The target is an Fe/B12 periplasmic-binding domain-containing protein: MAIYTPGPFRLVTVNNAPERAKYVIGRVIDGLKDRYEIEYVGNCDGPHEVETKVMSLQPDILCCASMWTAEESEGMIETARGIRPNIKTHAIPYGLQVAKGPEAIVEHLKDQIPRLLG

The starting design is a 91-residue minibinder: MSEEDKKIVKELKKILKRLYKELLKEIRKKGNKKNRKGIRKIVREAFSEVFKKIKEFEEKAGPEAEEDFEQVKRLDYKYYFELMKELKKLK

In silico complex, binder last:
Amino acid sequence: MAIYTPGPFRLVTVNNAPERAKYVIGRVIDGLKDRYEIEYVGNCDGPHEVETKVMSLQPDILCCASMWTAEESEGMIETARGIRPNIKTHAIPYGLQVAKGPEAIVEHLKDQIPRLLG
Amino acid sequence: MSEEDKKIVKELKKILKRLYKELLKEIRKKGNKKNRKGIRKIVREAFSEVFKKIKEFEEKAGPEAEEDFEQVKRLDYKYYFELMKELKKLK
């Protein structure tokens, strides 16, 4: 029997390694597929792409990679909220991937994304 | 990495540094709370334009040059964030 899952929630990342972002997010989406329908719609290669990508893609979620400091992520989140006031945002802790590898990022997001979506 | 790619990387770094210096001077000389939003847009667009060129050259250069072009992209972010900090200080 099919169970309805909320969504689709359109997700954009900010990561200067777009292929790594795609891999990690693909793993997260797959891991949450029984609970949420999430569509990975794009990536910002840097902070100056956030405005244009949020405007053009109209995402529901912005996720800042672990390469950004808290200050940098806050700035990117402020930019996104200036365009979509109700956008859900998450900043992965700075340095998490360097400290614990990409699997830790997948597990972190599988924990945090549901908290954003309810 | 080819000698042409090395020259491109060097020139891109010079462009970024000159852009940073020119915009920083503009912010300090003419920046204020009333024009901050307009200046922020100019800075964002300028660094985004160079970043786009960085990505185009990186794609043409191939994987052997990946690390060198990552350094250029990182420099683009660094200058961008430094200018954003200066804009936040405006009265």

The site centers on the target's helical residues P47 and H48, flanked by W68 and acidic side chains. From binder helix 2, R44, S48 and F51 lie against H48, while R44 and K55 form salt bridges with the target's E51 and D45, respectively. From helix 3, D76 hydrogen-bonds to H48, and Y77, Y80 and F81 gather around P47. All structures and binding effects described here come from computational prediction, not laboratory measurement.

Each round makes one substitution in the baseline, the best design so far, and only improvements are carried forward.

## Round 1: position 51

Changing F to R at position 51, in helix 2, is predicted to impair binding. Phenylalanine rests against the target's H48, whereas the arginine variant has no reliably predicted placement. Losing the ring may be responsible, but there are no dependable new contacts to compare.

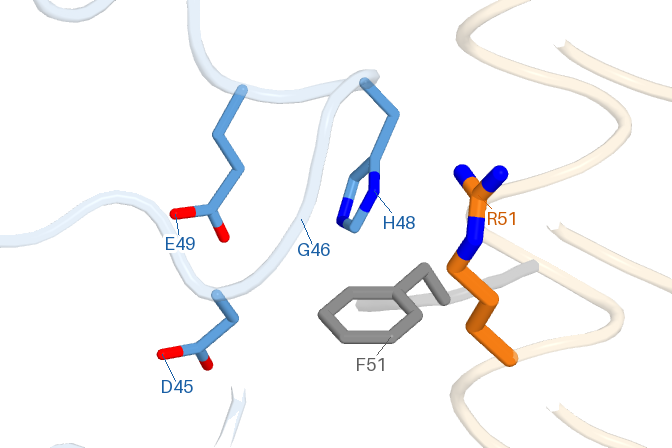
F (gray) to R (orange) at position 51, with target residues D45, G46, H48 and E49 in blue. Throughout, dashed lines are the polar contacts of just the one model drawn; the discussion ignores those that don't recur across predictions.

## Round 2: position 81

In helix 3, F to A at position 81 is predicted to be harmless. The ring touches the target's P47 and E72, while alanine makes no lasting contact, so phenylalanine apparently brings little net benefit. The baseline keeps F81.

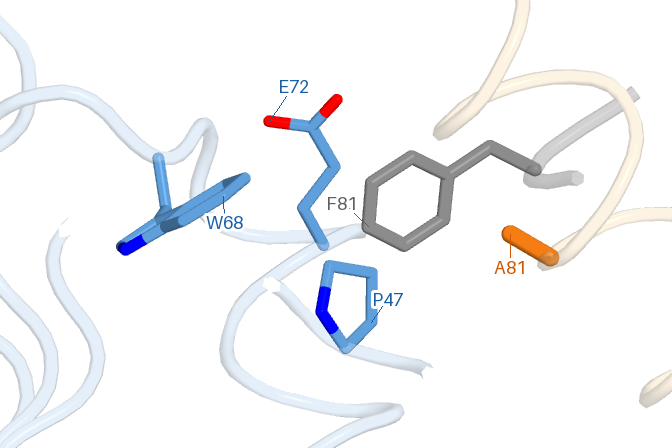
F to A at position 81, beside target P47, W68 and E72.

## Round 3: position 49

The predicted effect of E to K at position 49 is neutral. Neither side chain engages the target from this part of helix 2, which probably explains why the charge reversal is tolerated.

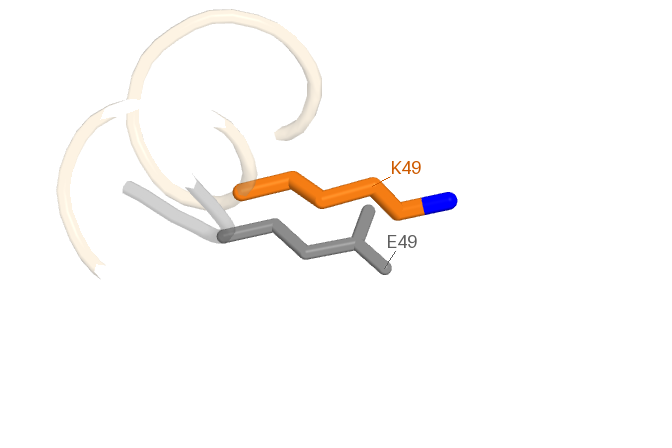
E to K at position 49, with no target residue nearby.

## Round 4: position 2

S to A at position 2 leaves predicted binding about the same. This residue sits in the N-terminal loop and has no steady target contact, with or without its hydroxyl.

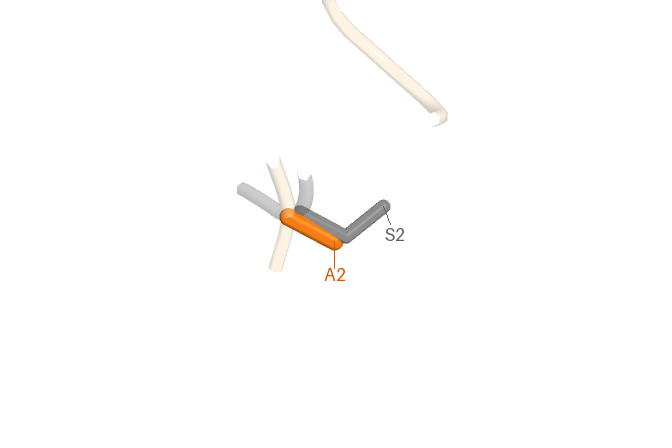
S to A at position 2, superimposed, away from the target.

## Round 5: position 51

F to Y at position 51 is predicted to improve binding, and Y51 enters the baseline. Both rings lie against the target's H48; elsewhere, binder F81 loses contact with target E72. The added hydroxyl may suit the polar surroundings, although these contacts alone do not explain the gain.

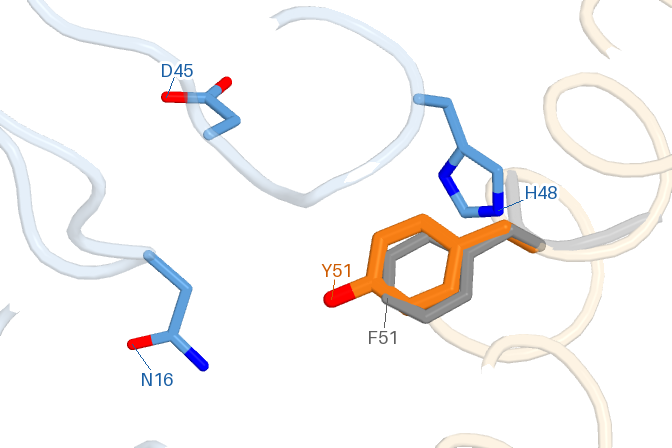
F to Y at position 51, superimposed, with target N16, D45 and H48.

## Round 6: position 91

For K to R at position 91, the predicted effect is negligible. The C-terminal residue keeps its positive charge, and neither version holds a contact with the target.

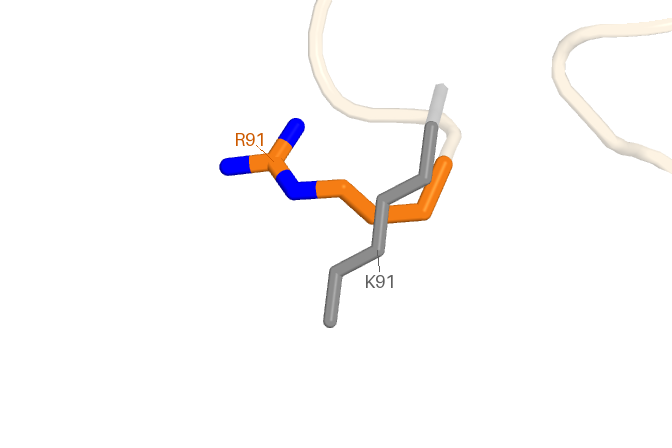
K to R at position 91, with no target residue in range.

## Round 7: position 81

F to Y at position 81 has a negative predicted effect. In the current baseline, phenylalanine meets the target's P47, G75 and M76. Tyrosine keeps P47 but trades the others for E72, hydrogen-bonding to its backbone. That bond may not repay the cost of fitting a larger, more polar ring here.

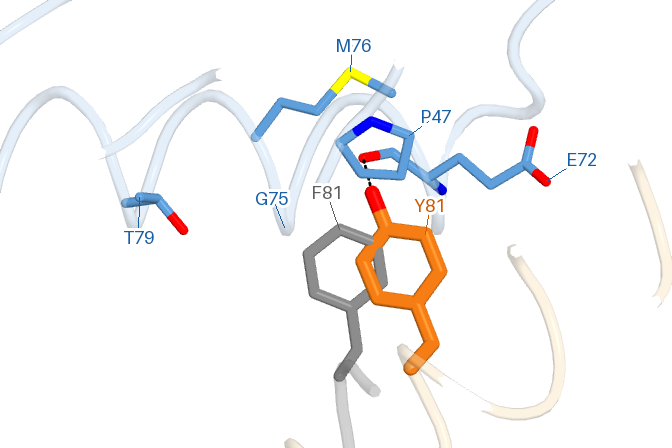
F to Y at position 81, among target P47, E72, G75, M76 and T79.

## Round 8: position 80

The substitution Y to M at position 80, in helix 3, is predicted to be harmful. Both residues touch the target's P47 and H48. With the partners unchanged, a plausible inference is that a flat, rigid ring covers them better than a flexible chain.

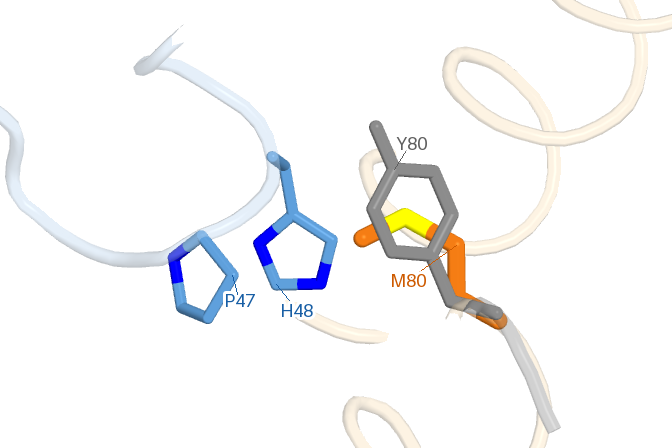
Y to M at position 80, beside target P47 and H48.

## Round 9: position 81

F to L at position 81 has a large positive predicted effect, and L81 joins Y51 in the baseline. Leucine retains the target's P47 and G75 and touches E72 in place of M76. Elsewhere, binder E70 and Y77 gain hydrogen bonds to target N16, while binder S48 leaves target H48.

A compact hydrophobic side chain may let helix 3 settle more favorably. On this reading, the rings are too bulky, while alanine relieves the crowding but sacrifices the packing.

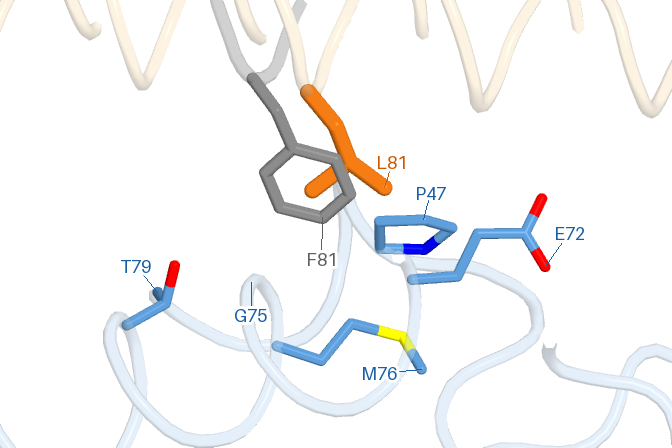
F to L at position 81, among target P47, E72, G75, M76 and T79.

## Round 10: position 51

Y to T at position 51 is predicted to impair binding. In this baseline, tyrosine lies against the target's D45 and H48 and hydrogen-bonds to the D45 backbone. Threonine keeps only H48. It also carries a hydroxyl, but probably on too short a side chain to reach D45.

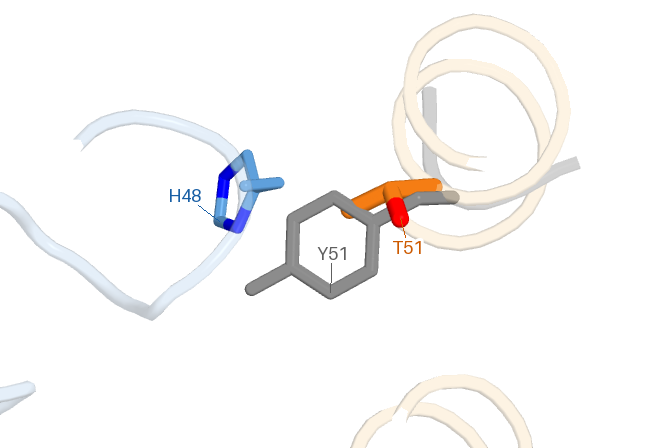
Y to T at position 51, superimposed, with target H48.

## Round 11: position 76

D to L at position 76, in helix 3, is predicted to be helpful, so the baseline takes on L76. By this stage aspartate only grazes the target's H48, whereas leucine packs against it. Binder R44 loses its own contact with H48. Nonpolar cover for the histidine ring appears to be worth more than a marginal polar contact.

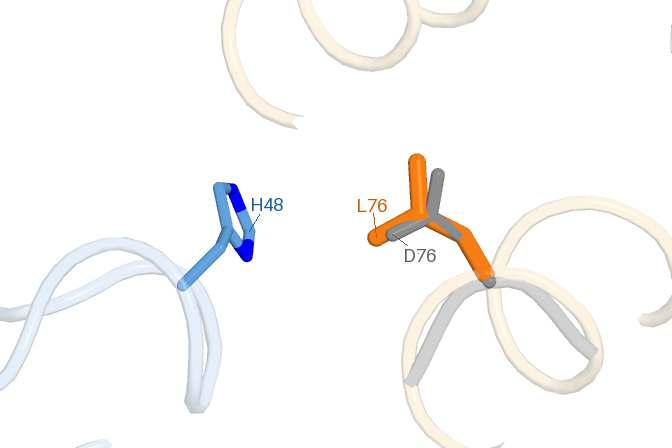
D to L at position 76, next to target H48.

## Round 12: position 77

The predicted effect of Y to N at position 77 is strongly negative. From helix 3, tyrosine spans the target's G46, P47 and W68 and hydrogen-bonds to N16. Asparagine retains just P47 and W68, and binder L76 parts from target H48. A new hydrogen bond from binder Y51 to target D45 does not compensate, suggesting that position 77 needs tyrosine's reach and breadth.

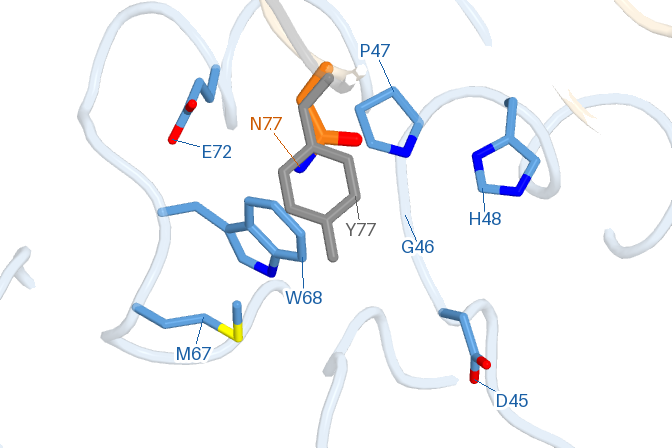
Y to N at position 77, with target residues including G46, P47 and W68.

## Round 13: position 80

Y to Q at position 80 is predicted to impair binding severely. Glutamine still touches the target's P47 and H48 and adds a hydrogen bond to the H48 backbone, but binder L76 loses that histidine. As with methionine, a flexible chain seems a poor replacement for the ring, and a polar amide may add to the cost.

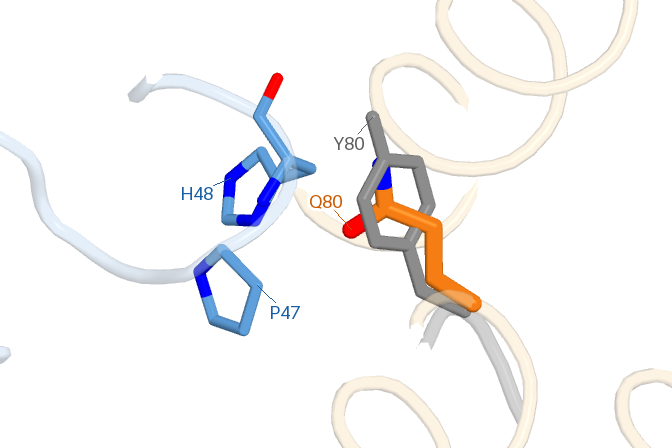
Y to Q at position 80, beside target P47 and H48.

## Round 14: position 81

L to D at position 81 is predicted to be harmful. Leucine fits against the target's P47, E72 and G75, while aspartate merely brushes P47 and E72. Binder Y51 and Y77 gain hydrogen bonds to target D45, and Y77 reaches target H48, but binder R44 leaves target T52. Lost packing and a negative charge near E72 probably outweigh the gains.

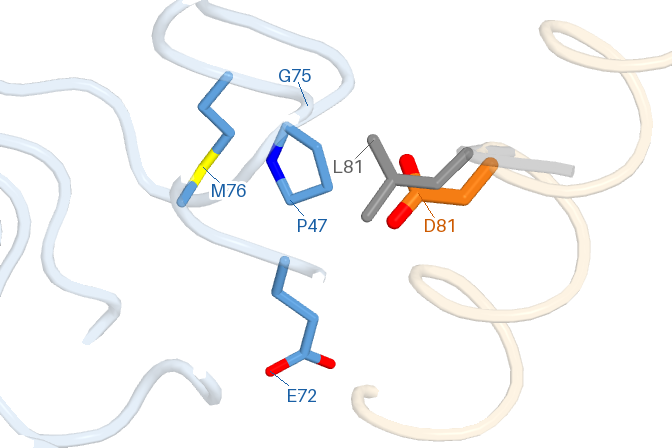
L to D at position 81, among target P47, E72, G75 and M76.

## Round 15: position 55

K to R at position 55, in helix 2, makes little difference to predicted binding. Either residue forms the salt bridge with the target's D45, so charge seems to matter more than shape. Lysine stays in the baseline.

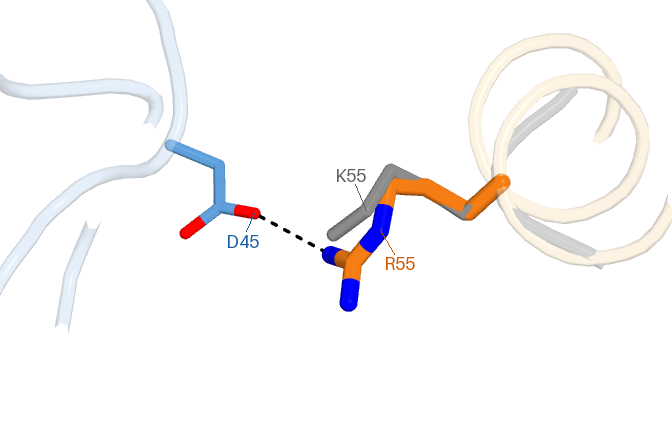
K to R at position 55, next to target D45.

## Round 16: position 51

With Y to I at position 51, the predicted effect is large and negative. Tyrosine contacts the target's D45 and H48; isoleucine keeps only H48, from which binder L76 withdraws. Hydrophobicity alone appears insufficient, and the variants at position 51 together point to a preference for an aromatic ring.

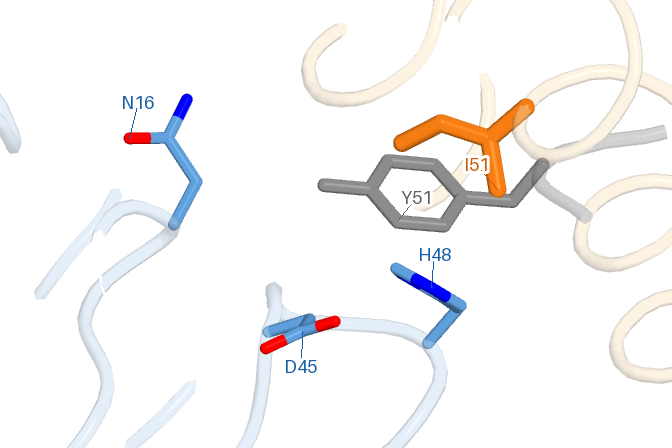
Y to I at position 51, with target N16, D45 and H48.

## Round 17: position 74

R to T at position 74, in helix 3, is predicted to impair binding. Arginine hydrogen-bonds to the backbone of the target's M67 and forms a salt bridge with E72. Threonine, short and uncharged, does neither, which likely accounts for the decline. Binder E82 also comes close to target E71, possibly adding repulsion.

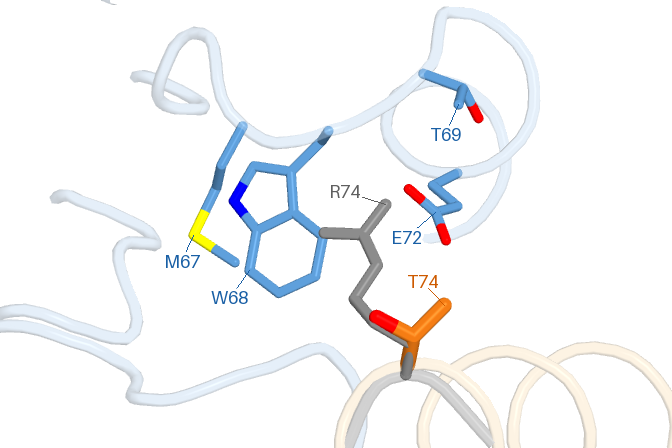
R to T at position 74, with target M67, W68, T69 and E72.

## The resulting design

The best design overall is the last baseline: MSEEDKKIVKELKKILKRLYKELLKEIRKKGNKKNRKGIRKIVREAFSEVYKKIKEFEEKAGPEAEEDFEQVKRLLYKYYLELMKELKKLK

It carries F to Y at position 51, D to L at position 76 and F to L at position 81. It is predicted to bind far better than the starting design, and its interface is modelled with confidence.

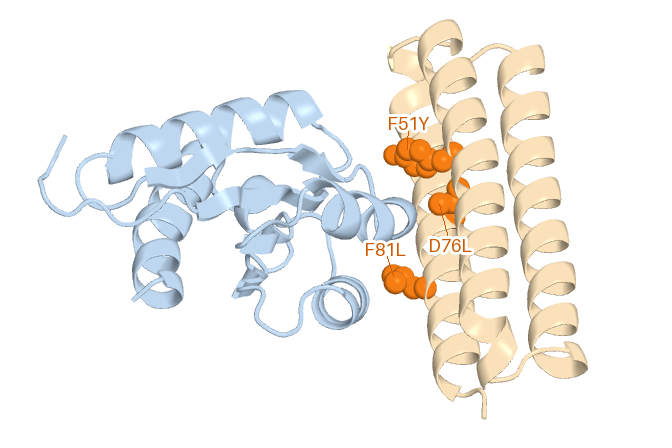
The final complex, with the target pale blue, the binder pale orange and the substituted side chains as orange spheres.

## What the target wants

The predictions favor aromatic and aliphatic side chains enclosing the target's P47 and H48. On the binder, this means tyrosine at 51 to span D45 and H48, at 77 to link N16 with P47 and W68, and at 80 to cover P47 and H48. Leucine is preferred at 76, against H48, and at 81, between P47, E72 and G75.

Around this core, the models place positive charges opposite the target's acids: binder R40 and R44 pair with E51, K55 with D45, R74 with E72, K85 with E71, and K88 with E78. Of these, only positions 55 and 74 are varied; the former accepts lysine or arginine, and the latter prefers arginine to threonine.

The predictions argue against replacing the core tyrosines with nonaromatic residues, leaving aspartate at 76, or putting a bulky ring or an acid at 81. An extra hydrogen bond does not rescue a poorly fitting side chain in these models, and substitutions away from the interface, at 2, 49 and 91, offer no predicted gain.